User: The target is a DUF1877 family protein from Pirellulaceae: MLGRGYYLALAREHAKRLFGMKEDAELAAFMDELKTAPEMKKSDRVLDIGSVWDPLHRIMTDGELDPSGGDFPESHIVLGGRQLHHGSDFSSILIRPDMVGFVSEALNGLKQIEVRAKFDALPASYTKPRGDKEFAELWLAVQKMRVFFDAAAENLEAVVFTVKYA

The starting minibinder, 65 residues long, is: MKPSLEEIKAALEAIRAVVENTNDERLRERLEAFLEDTETDDFWKDDDAPDAIVELHRYVERKFR

This is the structural model for those sequences.
Amino acid sequence: MLGRGYYLALAREHAKRLFGMKEDAELAAFMDELKTAPEMKKSDRVLDIGSVWDPLHRIMTDGELDPSGGDFPESHIVLGGRQLHHGSDFSSILIRPDMVGFVSEALNGLKQIEVRAKFDALPASYTKPRGDKEFAELWLAVQKMRVFFDAAAENLEAVVFTVKYA
Amino acid sequence: MKPSLEEIKAALEAIRAVVENTNDERLRERLEAFLEDTETDDFWKDDDAPDAIVELHRYVERKFR
């Protein structure tokens, strides 16, 4: 299943509200509001990385799409943070503000050659094309994520990854 | 599984040791900032605070192998 992945950078008050949400429907509605909120977009606090989240998580972990794979901080680039919701309808994963900087450093340390090698070596469970065009899109997303995570770390914000599967 | 109090204390001691001994200035700065947060009430209000400490401990252990 493939969905479009978004990162949200959240001020501490919004992040605390997420920890207090008890209903999946409430969480889903809040994520939708934040993704389209003008103040979030105007301040570059939303990043759309399309479908790249899938191969990227596999590359950073054990080659599979398992949220528990790999080790911090690389595992937390996409799926490895705190699972706010994990179901067949959507996923939302939170990285605490005090952990974002370590994930940012992991992104900044990635080497294109090494990421390419892991992308080429993805196991058979990854069934999507993996040519030069697909890698170029993935690497561009990594570069955008570096900028996004650097800013979130500097601003002491939480980062949420969210993807809708329908 | 929630970490035990002993695991949390050991992880914090290990992180402090890395702060004292690392030559990586950026790592030191981030670890110091994290340790300062652990001294605030707000840090402990999140029920995943112990897990964050243990995760960071595992990371610093890998860097010093």
């Amino acid at each position: 299943m493939l969905g479009r992945g978004y990162y949200l950078a959240l001020a501490r008050e919004h992040a605390k509200r997420l920890f207090g949400m008890k209903e999946d429907a409430e969480l889903a509605a809040f994520m939708d509001e934040l993704k389209t909120a003008p103040e979030m977009k105007k301040s570059d606090r939303v990043l759309d990385i399309g479908s790249v989240w899938d191969p990227l998580h596999r590359i950073m972990t054990d080659g599979e799409l398992d949220p528990s794979g790999g080790d911090f901080p690389e595992s937390h680039i996409v799926l490895g943070g705190r699972q706010l919701h994990h179901g067949s309808d959507f996923s939302s994963i939170l990285i605490r503000p005090d952990m974002v900087g370590f994930v940012s450093e992991a992104l900044n340390g990635l080497k294109q050659i090494e990421v390419r090698a892991k992308f080429d070596a993805l196991p058979a469970s990854y069934t999507k094309p993996r040519g030069d065009k697909e890698f170029a899109e993935l690497w561009l997303a990594v570069q955008k994520m570096r900028v996004f995570f650097d800013a979130a770390a500097e601003n002491l914000e939480a980062v949420v990854f969210t993807v809708k599967y329908a | 599984m929630k970490p035990s109090l002993e695991e949390i204390k050991a992880a914090l001691e290990a992180i402090r040791a890395v702060v004292e001994n690392t030559n990586d200035e950026r790592l030191r700065e981030r670890l110091e900032a994290f340790l300062e947060d652990t001294e605030t009430d707000d840090f402990w209000k999140d029920d995943d605070a112990p897990d964050a400490i243990v995760e960071l401990h595992r990371y610093v252990e890998r860097k010093f192998r």

Where do they meet?

Model: The binder's second and third helices and their connecting loop cover a nonpolar patch formed by target Phe72, Pro73, Met99 and Phe102. The target also offers Phe19 and charged residues, including Lys16, Arg82, Arg96, Asp98 and Glu105. Every structure and effect on binding here is computed, not measured.

User: Binder Asp46, in helix 3, lies against target Phe19 and pairs with Arg96. Tighter or looser binding after D46V?

Model: Looser, by prediction. Valine keeps the Phe19 contact but cannot form the salt bridge, which probably explains the loss. The starting design remains the baseline.

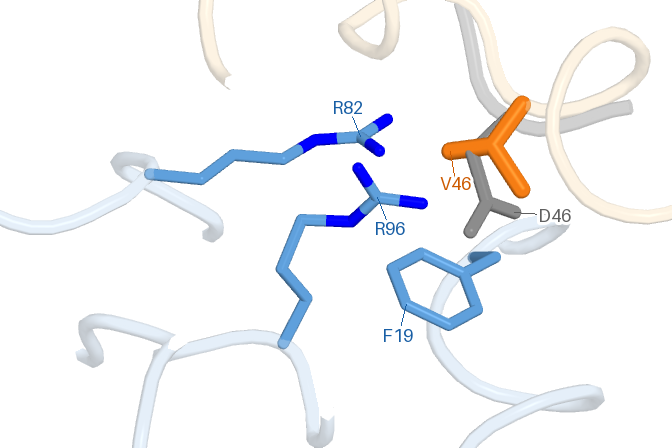
D46V beside target Phe19, Arg82 and Arg96, with the old side chain gray, the new one orange and the target's residues blue. Dashes in these pictures mark polar contacts in a single prediction; the text counts only contacts that most of the models share.

User: Binder Arg30, in helix 2, touches target Gly101 and Phe102 and pairs with Glu105, while binder Arg62, in helix 3, hydrogen-bonds to the target's Phe72 backbone. Does R30K with R62H make a weaker binder?

Model: Not weaker, just equivalent in the prediction. Lysine preserves the charge and salt bridge, while His62 makes no lasting contact, suggesting that hydrogen bond is dispensable. Neither change is kept.

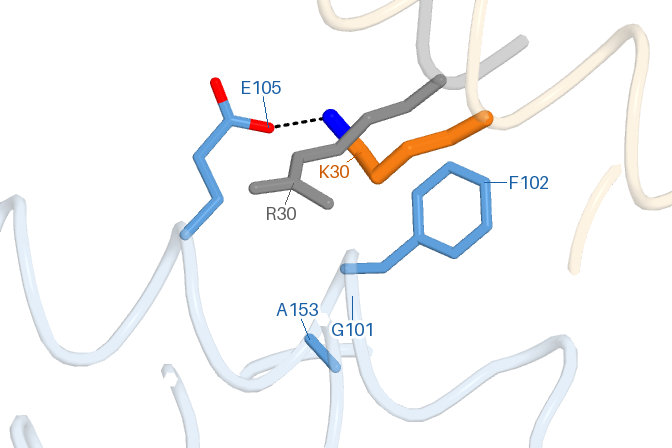
R30K beside target Gly101, Phe102 and Glu105.

User: What verdict would you give L27G, at a helix 2 leucine that only grazes target Phe102?

Model: Neutral; predicted binding is flat, so leucine stays. Glycine loses that touch. Binder Arg26 also loses its bridge to target Glu105, perhaps offset by a new hydrogen bond from binder Arg30 to the target's Gly101 backbone.

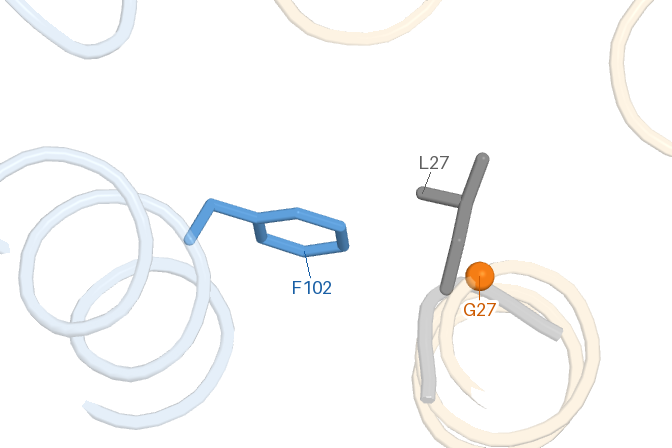
L27G beside target Phe102.

User: Binder Asp47, in helix 3, just brushes target Arg82. Tighter or looser after D47E?

Model: Neither, really, as modelled. The longer glutamate reaches target Lys22, but exposed salt bridges often add little because water competes for the charges. The baseline stands.

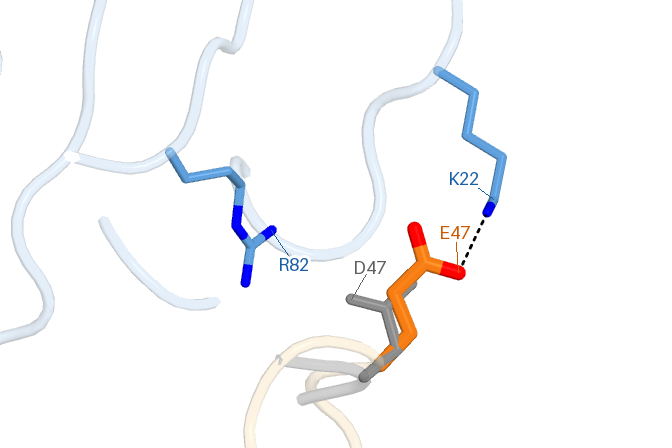
D47E with target Lys22 and Arg82.

User: In helix 3, Ala52 sits against target Arg96 and Met99, Tyr59 against target Phe72, Pro73 and Phe102, and Arg62 bonds to the Phe72 backbone. Do A52L, Y59L and R62H together weaken binding?

Model: Yes, this mutant is predicted to be far weaker and is dropped. It has no reliable placement on the target, so its contacts cannot be read. Crowding at 52 or losing the ring at 59 could be responsible.

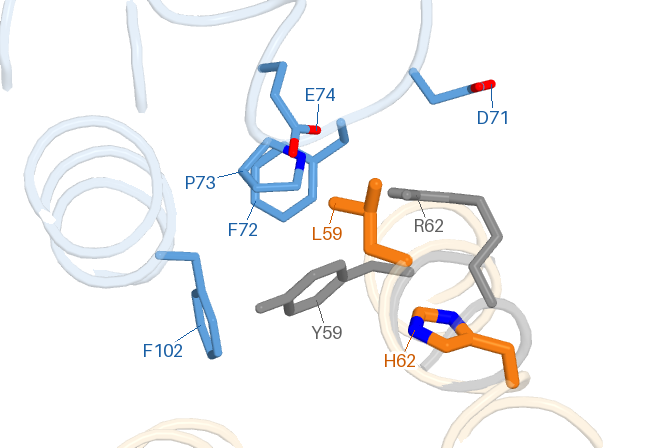
Y59L and R62H laid onto the baseline's pose, near target Asp71, Phe72, Pro73 and Phe102.

User: Also in helix 3, Ala49 skims target Arg96, and Glu55 touches target Phe72 and hydrogen-bonds to His76. Your verdict on A49R with E55H?

Model: Favourable; predicted binding goes up, and both enter the baseline. His55 rests against Phe72 and His76, while Arg49 finds no steady partner. Binder Phe43 gains contact with target Ala15 and Lys16, though binder Asp42 and Asp46 lose their salt bridges. Ring packing at 55 plausibly helps, but neither change is isolated.

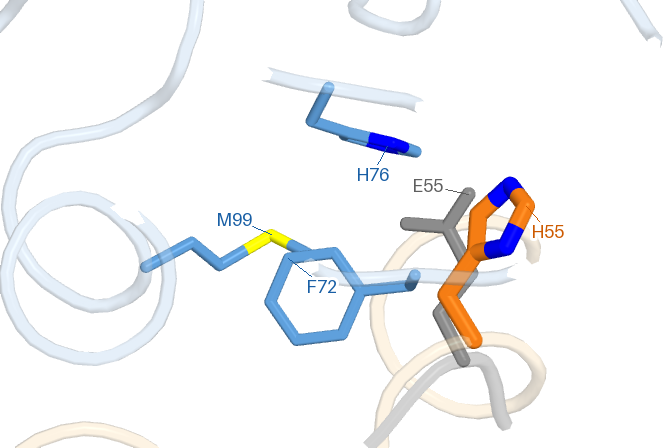
E55H among target Phe72, His76 and Met99.

User: Binder Arg30 still pairs with target Glu105, and Trp44, in the binder's loop, lies on target Phe19, Arg96 and Pro97. Tighter or looser after R30F with W44E?

Model: Looser, as computed, so both are discarded. Phe30 touches the same neighbours without the salt bridge, and Glu44 loses the tryptophan's contacts. Either a bulky ring at 30 or an acid at 44 might be the cause.

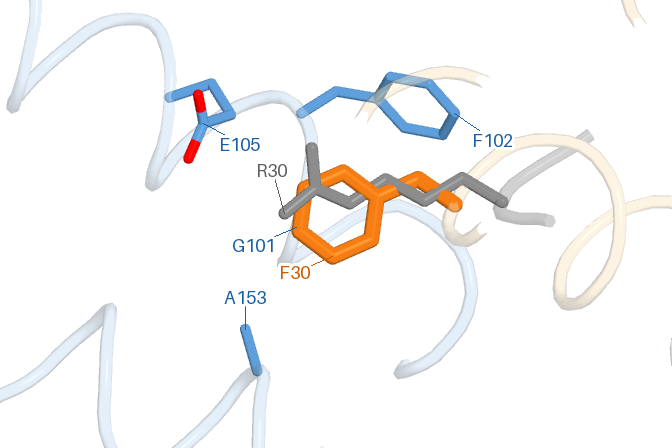
R30F beside target Gly101, Phe102 and Glu105.

User: Binder Phe34, in helix 2, contacts target Arg96, Asp98 and Met99, and binder Arg62 meets target Asp71 and Phe72. Might F34L with R62Q make a weaker binder?

Model: Yes, much weaker by prediction, with no dependable bound arrangement. Since Arg62 was replaced earlier without evident cost, the missing Phe34 ring is the likelier cause. The baseline holds.

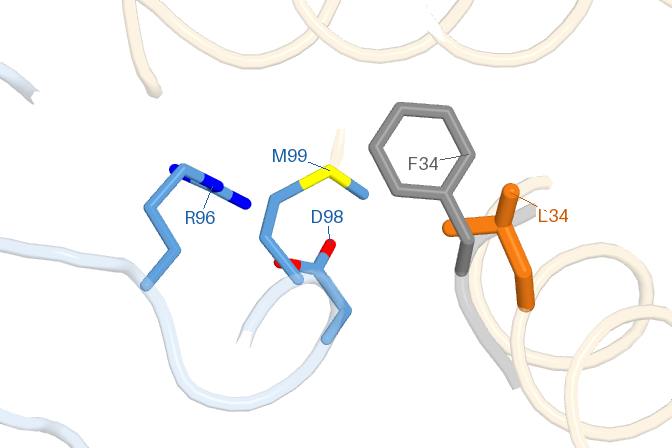
F34L near target Arg96, Asp98 and Met99.

User: How would you judge R30E with F43M? Binder Arg30 pairs with target Glu105, and the loop's Phe43 touches target Arg12, Ala15 and Lys16.

Model: Unfavourable; expected binding goes down, and neither is kept. Glu30 still touches target Phe102 but puts a negative charge beside Glu105, while Met43 settles against target Lys16 and Phe19. Repulsion is a plausible reason, though the loop change may contribute.

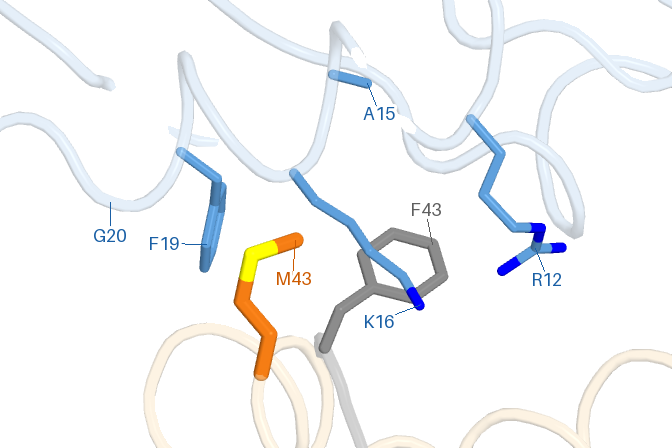
F43M among target Arg12, Ala15, Lys16 and Phe19.

User: Tighter or looser after W44G alone, which takes the loop's tryptophan off target Phe19, Arg96 and Pro97?

Model: Neither, in the prediction, so Trp44 stays. Glycine hardly reaches Phe19, and binder Asp46 gains a salt bridge to target Arg82. Either that compensates, or the large ring contributes less than its contacts suggest.

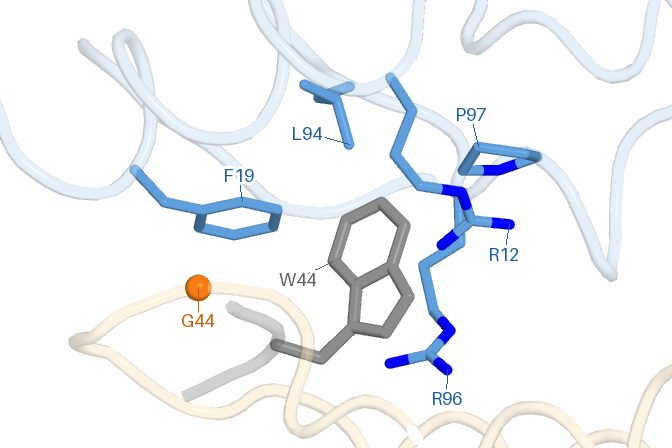
W44G near target Phe19, Leu94, Arg96 and Pro97.

User: Binder Leu31, in helix 2, leans on target Phe102. I wonder whether L31M weakens binding.

Model: Yes, it is predicted to, and leucine is retained. Methionine still meets Phe102, but packing is lost between binder Phe34 and target Met99, and between binder Asp48 and target Arg82. Branched leucine may seat the helix better.

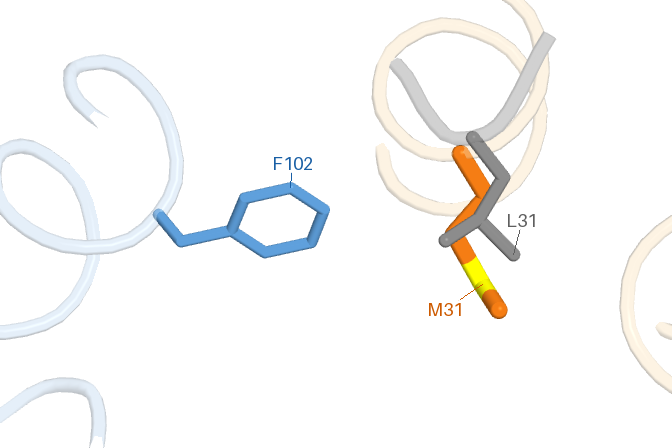
L31M beside target Phe102.

User: What is the verdict on T38Y, where helix 2 lightly touches target Arg96?

Model: Neutral; modelled binding is level, and the change is left out. Tyrosine makes no persistent target contact, so its extra bulk apparently goes unused.

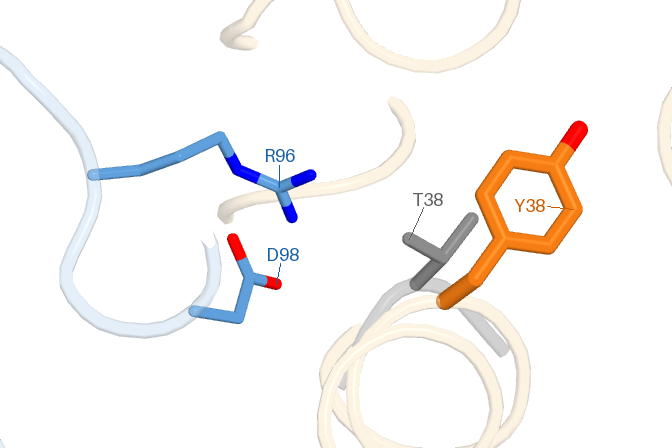
T38Y near target Arg96 and Asp98.

User: In helix 3, Ala52 meets target Arg96 and Met99, and Leu56 meets target Phe102. Tighter or looser after A52L with L56R?

Model: Far looser, by prediction, and the mutant is set aside with no trustworthy bound structure. Arginine may bring charge into the nonpolar patch, or leucine may overfill alanine's space. Both mutants carrying A52L fare badly, but neither tests it alone.

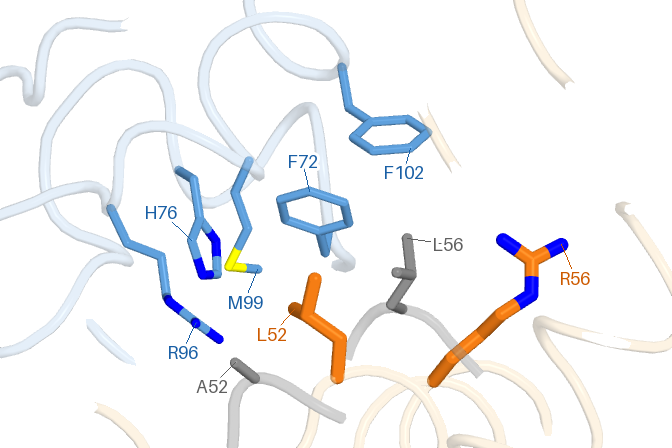
A52L and L56R laid onto the baseline's pose, near target Phe72, Arg96, Met99 and Phe102.

User: Does R30L make a weaker binder, given that the arginine lies on target Gly101 and Phe102 and pairs with Glu105?

Model: Not weaker; predicted stronger, in fact, and it joins the baseline. Leucine keeps the Gly101 and Phe102 contacts without the bridge, and binder Leu56 now reaches target Phe72. A medium-sized nonpolar side chain seems to suit this spot, so the lost bridge alone probably doesn't explain the earlier Phe30 mutant.

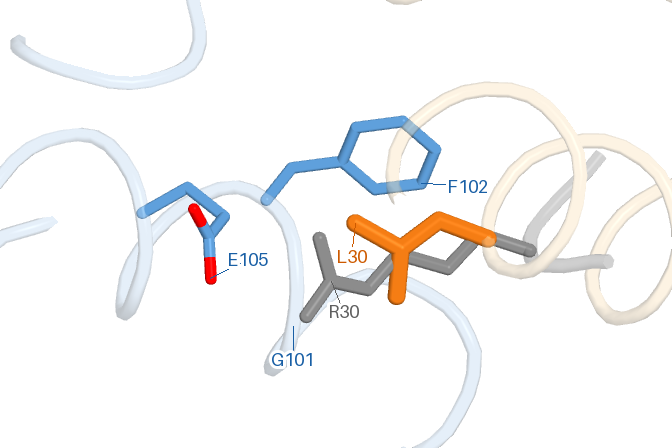
R30L beside target Gly101, Phe102 and Glu105.

User: Binder Thr38 grazes target Arg96 and Asp98, Val54 in helix 3 has no regular partner, and binder Tyr59 rests on target Pro73 and Phe102. Your verdict on T38V, V54E and Y59F together?

Model: Favourable; computed binding rises, and all three are carried forward. Their own contacts are essentially unchanged and don't explain the gain, though binder His55 now touches target Met99. Shedding the hydroxyl at 59 may suit the nonpolar patch, but no single change can take credit.

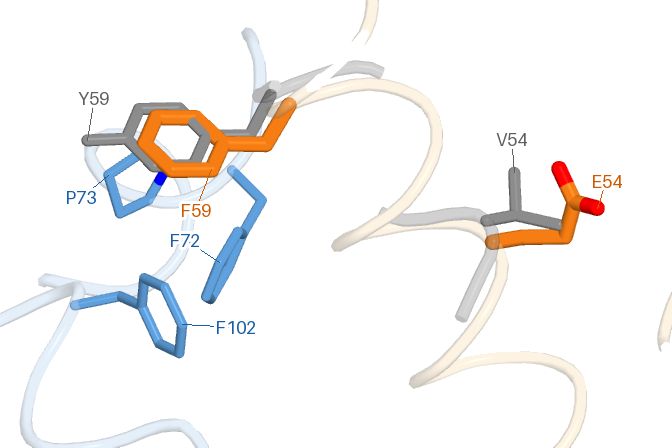
Y59F and V54E with target Phe72, Pro73 and Phe102.

User: Binder Phe34 lies on target Asp98 and Met99, and the loop's Lys45 touches target Phe19, near the positive Lys22 and Arg82. Tighter or looser after F34L with K45D?

Model: Much looser, as modelled, so neither stays. Asp45 gains a salt bridge to Arg82, but Leu34 trades Met99 for target Phe102, and binder Leu56 loses target Phe72 and Met99. This again suggests that the ring at 34 supports the central packing, although F34L is not isolated.

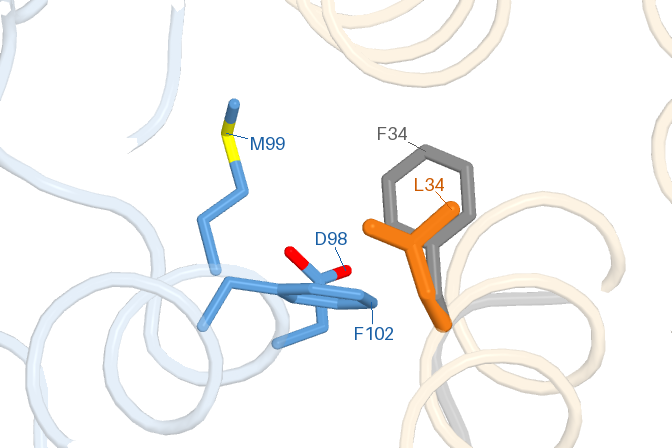
F34L near target Asp98, Met99 and Phe102.

User: In helix 2, Arg26 pairs with target Glu105, and Asp37 pairs with target Arg12 beside Asp98. Binder Trp44 covers target Phe19, Leu94, Arg96 and Pro97. Would R26K, D37S and W44G weaken binding?

Model: Not weaker, just about equal in prediction, so the baseline is unchanged. Lys26 touches Glu105 without a bridge, and Gly44 scarcely meets Phe19. Ser37 gives up Arg12 but replaces a like-charge contact with a hydrogen bond to Asp98, which may offset the losses.

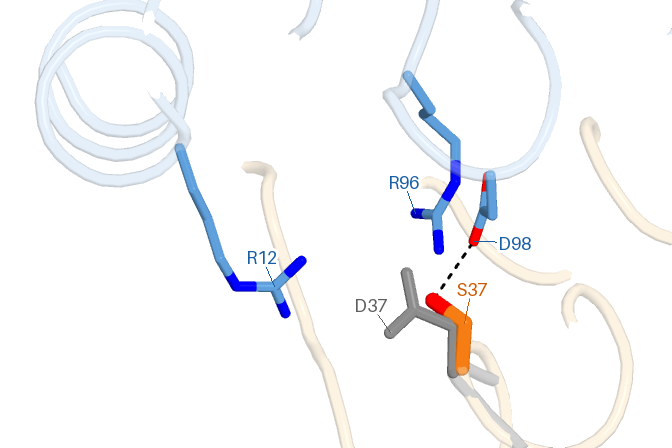
D37S near target Arg12, Arg96 and Asp98.

User: Which design comes out best?

Model: The one carrying R30L, T38V, A49R, V54E, E55H and Y59F, which has a confidently modelled interface and is predicted to bind far better than the start: MKPSLEEIKAALEAIRAVVENTNDERLRELLEAFLEDVETDDFWKDDDRPDAIEHLHRFVERKFR

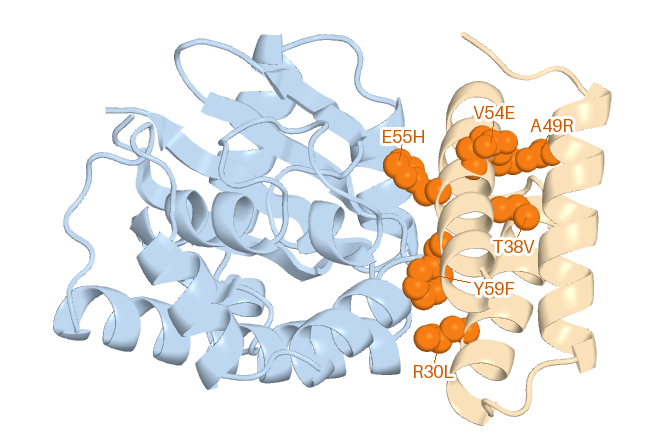
The final complex, with the target pale blue, the binder pale orange and side chains that differ from the start as orange spheres.

User: What does this target want from a binder?

Model: The predictions favour close, largely nonpolar packing over target Phe72, Pro73, Met99 and Phe102. On binder helix 2, that means leucine at 30 and 31, each supported by a single change, and probably phenylalanine at 34. On helix 3, they favour small Ala52, His55 against the target's rings, nonpolar Leu56 and aromatic Phe59, though that evidence comes from combined changes.

Around this core, an acid facing target Arg96 appears useful, supplied by binder Asp46 at first and Asp48 in the end. Binder positions 27, 38 and 47 tolerate the changes tried, and Trp44 can shrink to glycine. The predictions argue against methionine at 31 and, less directly, against an acid at 30, extra bulk at 52, charge at 56, or losing the rings at 34 and 59. Extra salt bridges at the rim are not expected to make up for disturbed central packing.